The target was a DUF4375 domain-containing protein from Bacteroidota, possibly a single domain of it.

Target sequence: MVKTQTNLIQADYNAESLRHIIIGLKNSIKTIEAIYSFDGIWLLEKSEPVFGMAFIAFQNYINTSIKDLFDSTANKITYYKIGPRLERFERSNAELIIGLANYLKHKDEGKLHSGTKNILNAFNLETSEMIEESPIFKGLDILDEKWDLIKIYEMIIDWRKELFALYLKESP

Starting nanobody (VHH), numbered sequentially along the chain: EVQLVESGGGLVQAGGSLGLSCSASGLTSIRPAWGWYRQAPGKQREFVARIGYFGSTNYADTVKGRFTISRDNAKNTVYLQMNSLKPEDTAVYYCSSETIAGEEYWGQGTLVTVSS

Modelled complex:
Amino acid sequence: MVKTQTNLIQADYNAESLRHIIIGLKNSIKTIEAIYSFDGIWLLEKSEPVFGMAFIAFQNYINTSIKDLFDSTANKITYYKIGPRLERFERSNAELIIGLANYLKHKDEGKLHSGTKNILNAFNLETSEMIEESPIFKGLDILDEKWDLIKIYEMIIDWRKELFALYLKESP
Amino acid sequence: EVQLVESGGGLVQAGGSLGLSCSASGLTSIRPAWGWYRQAPGKQREFVARIGYFGSTNYADTVKGRFTISRDNAKNTVYLQMNSLKPEDTAVYYCSSETIAGEEYWGQGTLVTVSS
């Protein structure tokens, strides 16, 4: 049971599905960029939700990985703090990704949850009605200056590898 | 087909200045980012300068204060003004462009030679 379950968890079934989703969203950005080649504000307004959906997909992968290894997401905040680091912010890439996903999910609800505000503030990100000041784009700049969703995917895979290493240490 | 073409390279004396430009054709992005990289003989390609999607700039430590990147996105063109040139700046200079979808395009390079 332990060796068989460990092999299945190590194989990480969700990584391939996530990669296909991210490739699809990246292709959607390409299409949007071609359609809105005439207006930079419209380009940003139309692409923001698609980049935001990538962060939601990353969030789902992160939370599912925690559940798969530890049978609970009760300690998820602790597990967000591992993985690749953003040293100038003393925070992890995963923490930023979760904050951006929650921002997108809840920005139209009139008020952001205090936890989401705290994470965004830790990265010097503020909400704004100006699309050019959107935390989504500023968060992309922090994660990868080229906004390459595949690079960000690779960071999350590295996070998953560290999560698995932690699981092995905590499992007799 | 996206093509990036550098121009402005040549021979210049140490302490002199040189301006590079790079024009893109076929690029459909209205808001690209641009970069300059260089490769000296026998060395790996290294980062020189970048201007991001919102116009922020970043420079390699070896060129800060001497080089300036600028752009004209309406013309699909990026520029690199190089001042106070040193023999160590001798390299083939490459431009790059990046779409907000993360697609990256490269030029063929232009040779800059800085003589003593």
């Amino acid at each position: 049971m332990v060796k068989t379950q460990t092999n299945l968890i190590q194989a990480d079934y969700n990584a391939e599905s996530l990669r296909h989703i991210i490739i699809g969203l990246k292709n959607s950005i390409k299409t949007i960029e071609a359609i809105y080649s005439f207006d930079g504000i419209w380009l940003l307004e139309k692409s923001e939700p698609v980049f935001g959906m990538a962060f939601i997909a990353f969030q789902n992968y992160i939370n599912t990985s925690i559940k798969d290894l530890f049978d609970s997401t009760a300690n998820k905040i602790t597990y967000y703090k591992i993985g690749p680091r953003l040293e100038r912010f003393e925070r992890s890439n995963a923490e930023l990704i979760i904050g951006l996903a929650n921002y997108l999910k809840h920005k139209d609800e009139g008020k952001l949850h205090s936890g989401t505000k705290n994470i965004l503030n830790a990265f010097n990100l503020e909400t704004s009605e100006m699309i050019e000041e959107s935390p989504i784009f500023k968060g992309l700049d922090i994660l990868d200056e080229k906004w390459d969703l595949i690079k960000i995917y690779e960071m999350i895979i590295d996070w998953r590898k560290e999560l698995f290493a932690l699981y092995l240490k905590e499992s007799p | 087909e996206v093509q990036l073409v550098e121009s402005g390279g040549g021979l210049v004396q140490a302490g002199g200045s040189l301006g590079l430009s790079c024009s893109a054709s076929g690029l459909t992005s209205i808001r690209p980012a641009w970069g300059w990289y260089r490769q000296a003989p026998g060395k790996q390609r290294e980062f020189v300068a970048r201007i991001g999607y919102f116009g922020s700039t970043n420079y390699a430590d070896t060129v800060k204060g001497r080089f300036t990147i600028s752009r004209d996105n309406a013309k699909n063109t990026v520029y690199l003004q190089m001042n106070s040139l040193k023999p160590e700046d001798t390299a083939v200079y490459y431009c790059s462009s990046e779409t907000i979808a993360g697609e990256e395009y490269w030029g063929q390079g232009t040779l800059v030679t800085v003589s003593s």

All structures and outcomes described here were computed with a structural model and have not been verified by measurement.

Following I30A, Y53F and E104D, the complex showed improved predicted binding, and this mutant became the baseline. In CDR1, Ala30 kept contact with target loop residues Ser37 and Asp39 but gave up Phe38. In CDR2, Phe53 still lay against target Lys146 and Trp147, without the tyrosine's hydrogen bond to the Lys146 backbone. In CDR3, Asp104 lost the salt bridge to that lysine. Although binder Phe54 newly reached target Lys138, the changes were mostly losses and did not explain the gain.

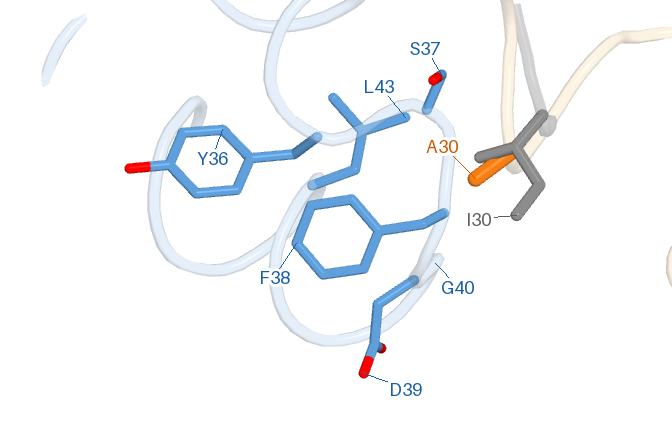
I30A beside target Ser37, Phe38 and Asp39, with the old side chain in gray, the new one in orange and target residues in blue. Each close-up shows one of several predicted models, with close polar atoms joined by dashes; the description keeps to bonds found in a majority of the models.

Under T28I, S29E and R31K, all in CDR1, the predicted interface became far weaker. Binder Ser29 had hydrogen-bonded to Glu33 on a target helix, where a glutamate would meet its own charge. The nanobody adopted a different pose, in which neither Ile28 nor Glu29 made a steady contact. Lys31 left target Leu44 for Asp141, Glu145 and Trp147, a new attachment that apparently did not compensate.

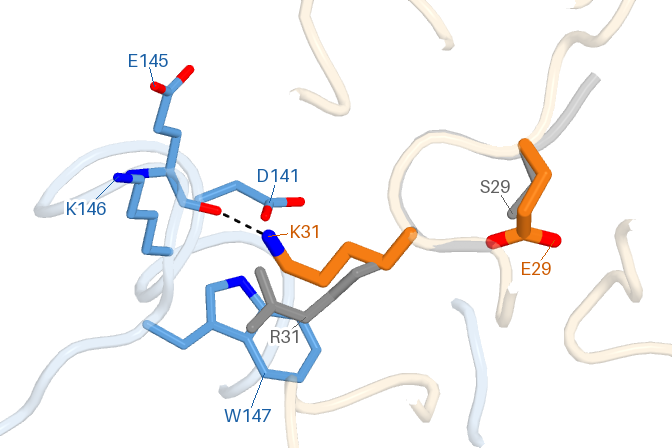
R31K and S29E, with the old binder laid onto the new pose and target Asp141, Glu145, Lys146 and Trp147 drawn.

The next mutant combined R31F, F53Y and A101Q. Predicted binding was greatly diminished, and the model could not place the nanobody reliably. The substitutions removed the charge of binder Arg31, which had rested on target Leu44, and put a longer, polar side chain at CDR3 position 101, beside target Lys30. Since the starting design had accommodated Tyr53, the other two were the likelier causes.

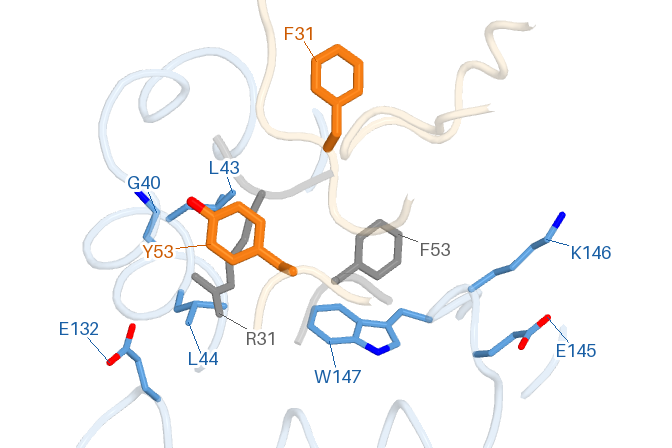
F53Y and R31F laid onto the baseline pose, with target Leu44, Glu132, Lys146 and Trp147.

Following S29E, F54L and E98G, the complex showed severely impaired predicted binding, with no dependable pose. Glu29 again set an acid near target Glu33. Leucine offered less surface than binder Phe54, which had covered a largely hydrophobic patch including target Leu44, Phe137 and Trp147. Glycine removed the salt bridge from CDR3 Glu98 to target Lys146. The three effects could not be separated.

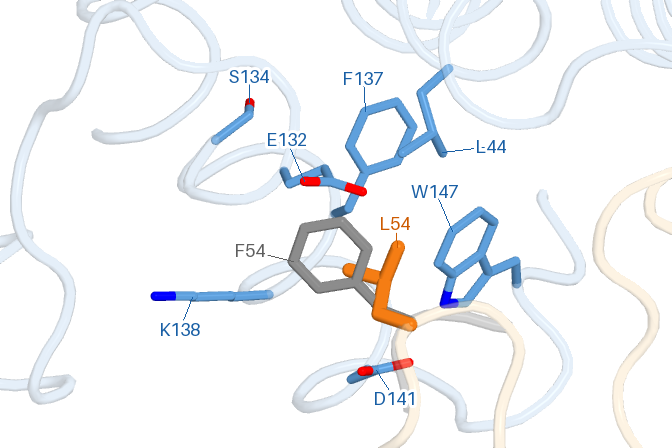
F54L laid onto the baseline pose, among target Leu44, Phe137, Lys138 and Trp147.

Under the CDR2 substitutions R50H, F53I and S56R, the modelled interface became much weaker. Binder Arg50 had held target Glu145 through both a salt bridge and a hydrogen bond to its backbone, whereas the shorter histidine merely rested against it. Ile53 retained target Trp147 but lost Lys146. Arg56 gave up the serine's hydrogen bond to target Asp141 and brought a positive charge close to target Arg88, so all three plausibly contributed.

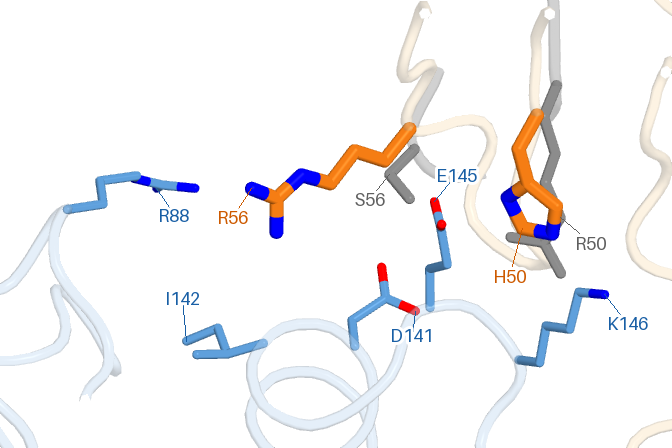
R50H and S56R near target Arg88, Asp141 and Glu145.

S29G, R31P and T99I were then examined together. Binding was predicted to fall sharply, and the placement of the nanobody became uncertain. Glycine lacked the hydroxyl that Ser29 could offer target Glu33, while proline replaced the long arginine that had reached target Leu44. Both may also have altered the shape of CDR1. Binder Thr99, in CDR3, had only grazed target Glu33, leaving little direct contact to lose.

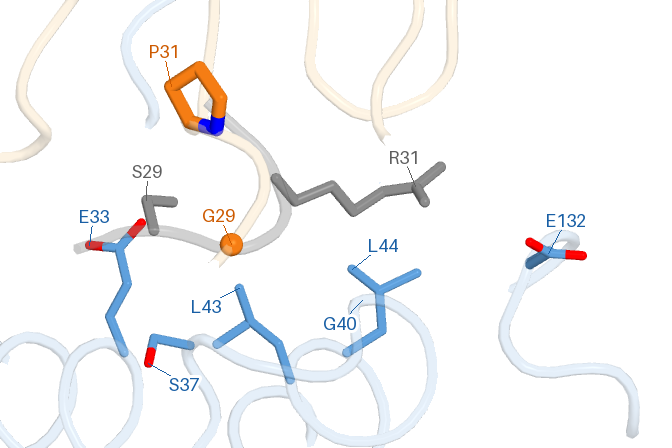
S29G and R31P laid onto the baseline pose, with target Glu33, Ser37, Leu44 and Glu132.

Following R31H, F53W and F54W, the complex showed impaired predicted binding. His31 made no lasting contact, Trp53 touched only target Trp147, and Trp54 lost target Leu44 while keeping Phe137, Lys138 and Trp147. The pose shifted, perhaps to accommodate two adjacent indole rings. Binder Thr28 and Pro32 found new contacts, but Ala30 left target Ser37 and Asp39, and Arg50 lost its hydrogen bond to the target Glu145 backbone.

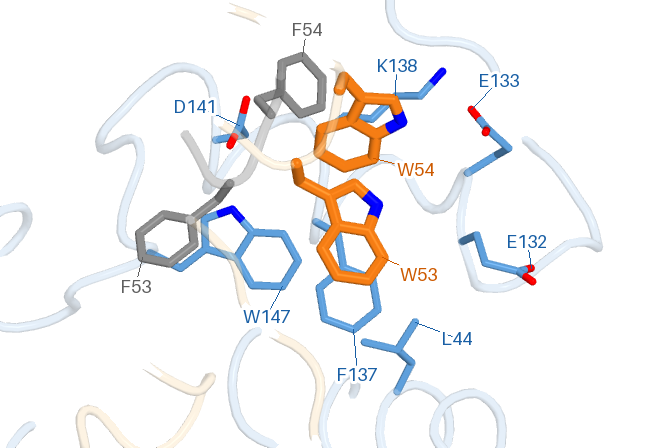
F54W and F53W, with the old binder laid onto the new pose and target Leu44, Phe137, Lys138 and Trp147 drawn.

Under F54I, E98R and I100L, the computed interface became far weaker, and no credible pose emerged. Positions 54 and 100 both stayed hydrophobic, although their shapes changed; binder Ile100 had nestled against target Ile29, Glu33, Phe51 and Trp147. The most drastic change was at position 98, where arginine replaced the acidic partner of target Lys146. Repulsion there was a plausible, though unproven, cause.

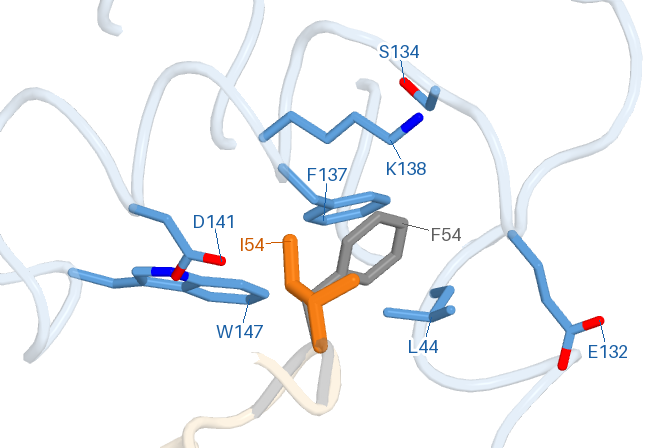
F54I laid onto the baseline pose, surrounded by target Leu44, Phe137, Lys138 and Trp147.

The following mutant carried E98Q, I100L and A101S, all in CDR3. Predicted binding was strongly reduced, and the model settled on no reliable arrangement. Glutamine removed the charge facing target Lys146, leucine moved a branch point beside target Trp147, and serine added a hydroxyl near target Lys30. These were modest chemical changes, and the baseline contacts did not account for so large an effect.

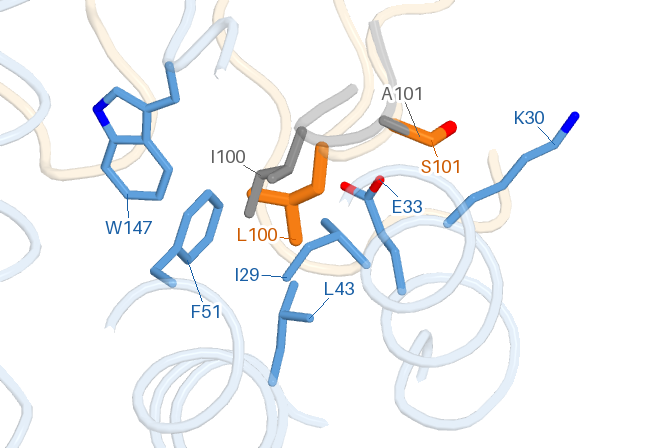
I100L and A101S laid onto the baseline pose, with target Ile29, Lys30, Glu33, Phe51 and Trp147.

Following A30K, S56Y and A101M, the complex showed poorer predicted binding. The nanobody docked differently, with Tyr56 against target Lys30 and Glu33, the site formerly occupied by binder Ala101. Met101 only brushed target Ile41 and Glu132, and the binder's new Lys30 scarcely reached target Asp141. Three small side chains had been enlarged at once, and the original pose may not have accommodated them all.

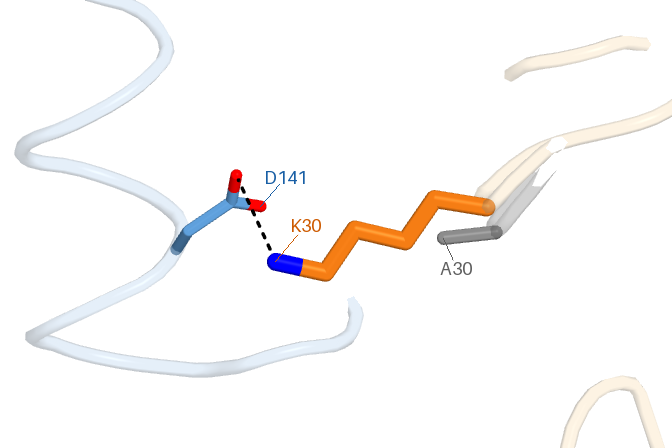
A30K near target Asp141, with the old binder laid onto the new pose.

Under A30G, R31K and R50Y, the predicted interface became weaker. Gly30 exchanged the alanine's packing for a main-chain hydrogen bond with target Ser37. Lys31 kept target Leu44 and formed a salt bridge with Glu132, as arginine had in the starting design. Tyr50 lay against target Glu145 with neither salt bridge nor hydrogen bond. This echoed His50 and suggested that the acidic loop residue was best served by arginine.

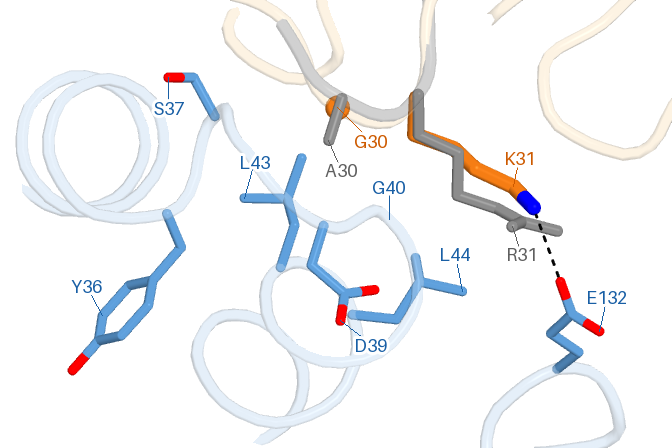
A30G and R31K beside target Ser37, Asp39, Leu44 and Glu132.

S29R, F53Y and F54E were examined next. Binding was predicted to be much poorer, with no trustworthy pose. Glu54 would have placed a carboxylate on the nonpolar surface of target Leu44, Phe137 and Trp147, near the acidic Glu132. Arg29 complemented target Glu33 in charge but may have been too long to stand in for serine. Tyr53 simply restored the starting residue.

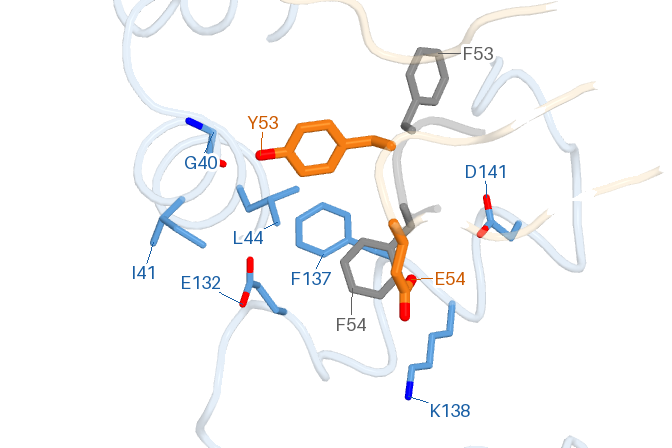
F54E and F53Y laid onto the baseline pose, with target Leu44, Glu132, Phe137 and Lys138.

Following A30D, E98F and A101W, the complex showed greatly impaired predicted binding in a different pose. Phe98 lay on target Phe38 instead of pairing with Lys146, and Trp101 made only glancing contact with target Ile41 and Glu132. Asp30 would have faced target Asp39 in the baseline pose and ended up near another acid, Asp141, so its charge appeared unsuited to either location.

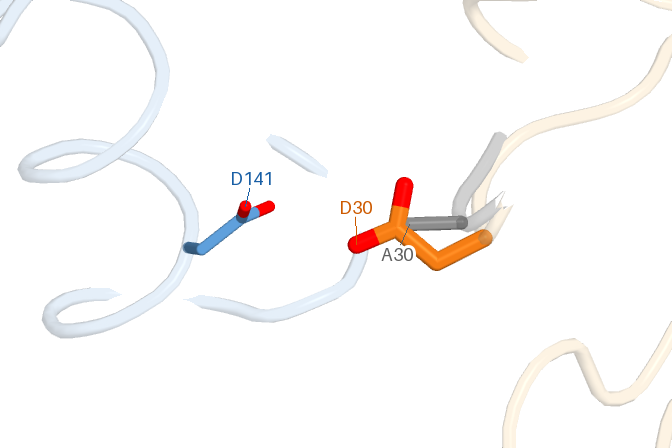
A30D near target Asp141, with the old binder laid onto the new pose.

Under F54I, E98N and A101F, the predicted interface became stronger, and this mutant replaced the baseline. Whereas Ala101 had packed only against target Lys30, Phe101 also reached Lys26, Ile29, Phe51, Trp147, Asp148 and Leu149, and formed a main-chain hydrogen bond with Lys146. Ile54 still covered target Leu44, Phe137, Lys138 and Trp147, and added Asp141. Asn98 rested on target Lys146, whose salt bridge passed to binder Asp104.

The added burial at position 101 was the likeliest source of the gain, although no mutant isolated it. Bulk alone seemed insufficient, given the methionine and tryptophan mutants. The result also showed that F54I, earlier paired with E98R and I100L, could be accommodated.

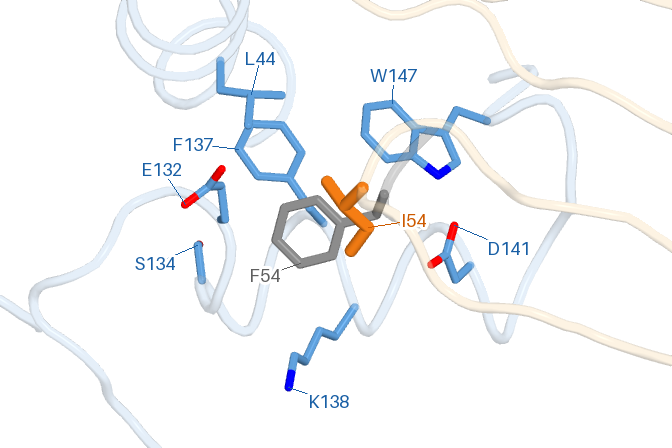
F54I among target Leu44, Phe137, Lys138, Asp141 and Trp147.

The next mutant introduced A30I, F101D and D104E. Predicted binding was greatly diminished, and the pose changed. Asp101 lost all the contacts of the phenyl ring and only skimmed target Ile41, while Ile30 moved to target Glu132 and Glu133, and Glu104 had no steady partner. Because the starting design had carried both Ile30 and Glu104, the acid introduced at a largely hydrophobic site was the leading suspect.

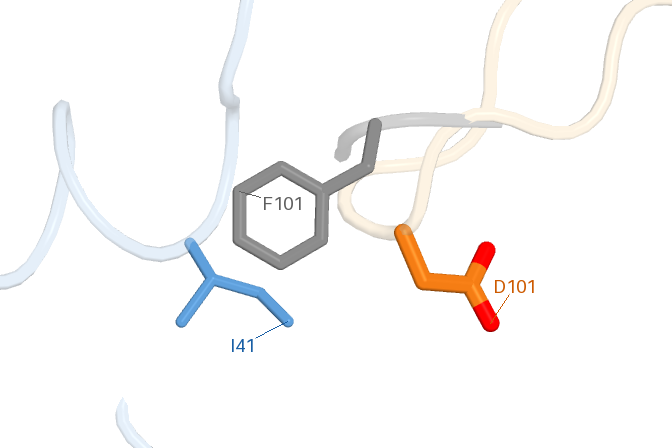
F101D near target Ile41, with the old binder laid onto the new pose.

Following T57I, N58K and I100L, the complex showed improved predicted binding, and this mutant became the baseline. Leu100 kept the backbone hydrogen bond to target Glu33 and the packing on Glu33 and Trp147, and added Leu43, although binder Phe101 lost target Ile29. In CDR2, Ile57 made no steady contact, and Lys58 just reached target Glu145, possibly adding a weak attraction. The gain could not be assigned to one substitution. Leu100 had appeared in two much poorer mutants, so its effect probably depended on the accompanying residues.

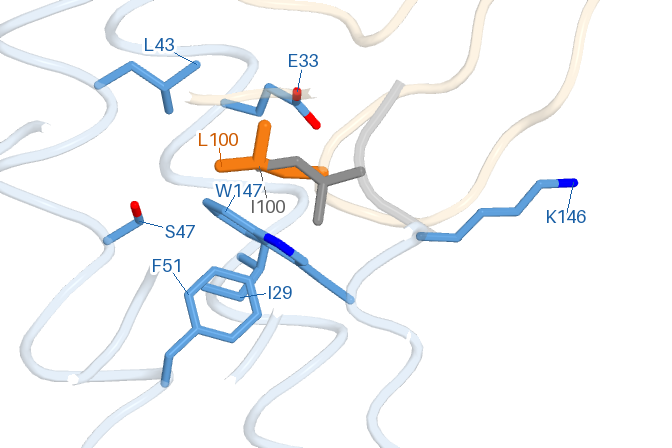
I100L beside target Glu33, Leu43, Phe51 and Trp147.

This mutant was the best design overall, with a confidently modelled interface and predicted binding far better than that of the starting nanobody. It carried I30A, Y53F, F54I, T57I, N58K, E98N, I100L, A101F and E104D.

Final sequence: EVQLVESGGGLVQAGGSLGLSCSASGLTSARPAWGWYRQAPGKQREFVARIGFIGSIKYADTVKGRFTISRDNAKNTVYLQMNSLKPEDTAVYYCSSNTLFGEDYWGQGTLVTVSS

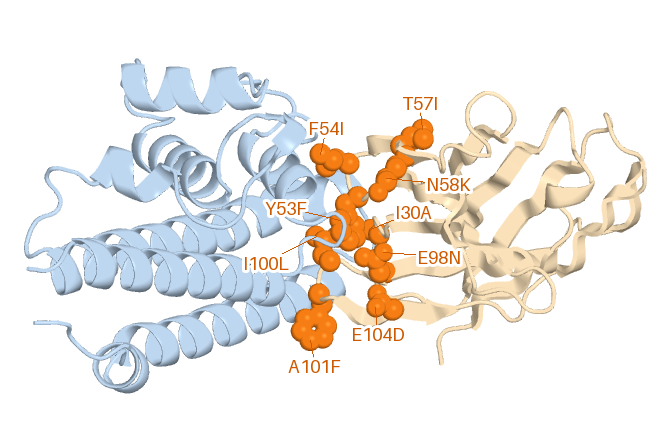
The whole final complex, with the target in pale blue, the binder in pale orange and side chains differing from the start as orange spheres.

Taken together, the predictions favored a hydrophobic center around target Trp147. This comprised binder Phe53 against target Lys146 and Trp147, isoleucine or phenylalanine at position 54 over target Leu44 and Phe137, and leucine or isoleucine at position 100 beside target Glu33 and Trp147. Phenylalanine was favored at position 101, where it finally lay along target Lys26 and Lys30. Around this center, the target's acids were matched by binder Ser29 at Glu33, Arg31 at Glu132, Arg50 at Glu145 and Ser56 at Asp141. A small alanine suited position 30, and binder Asn98 with Asp104 suited target Lys146.

The predictions disfavored mutants with acids at binder positions 29, 30, 54 or 101, arginine near target Arg88 or Lys146, or tryptophans at both 53 and 54. Every mutant that replaced Ser29, Arg31 or Arg50 also fared worse. Because substitutions were always made in groups, these preferences remained inferences from combinations.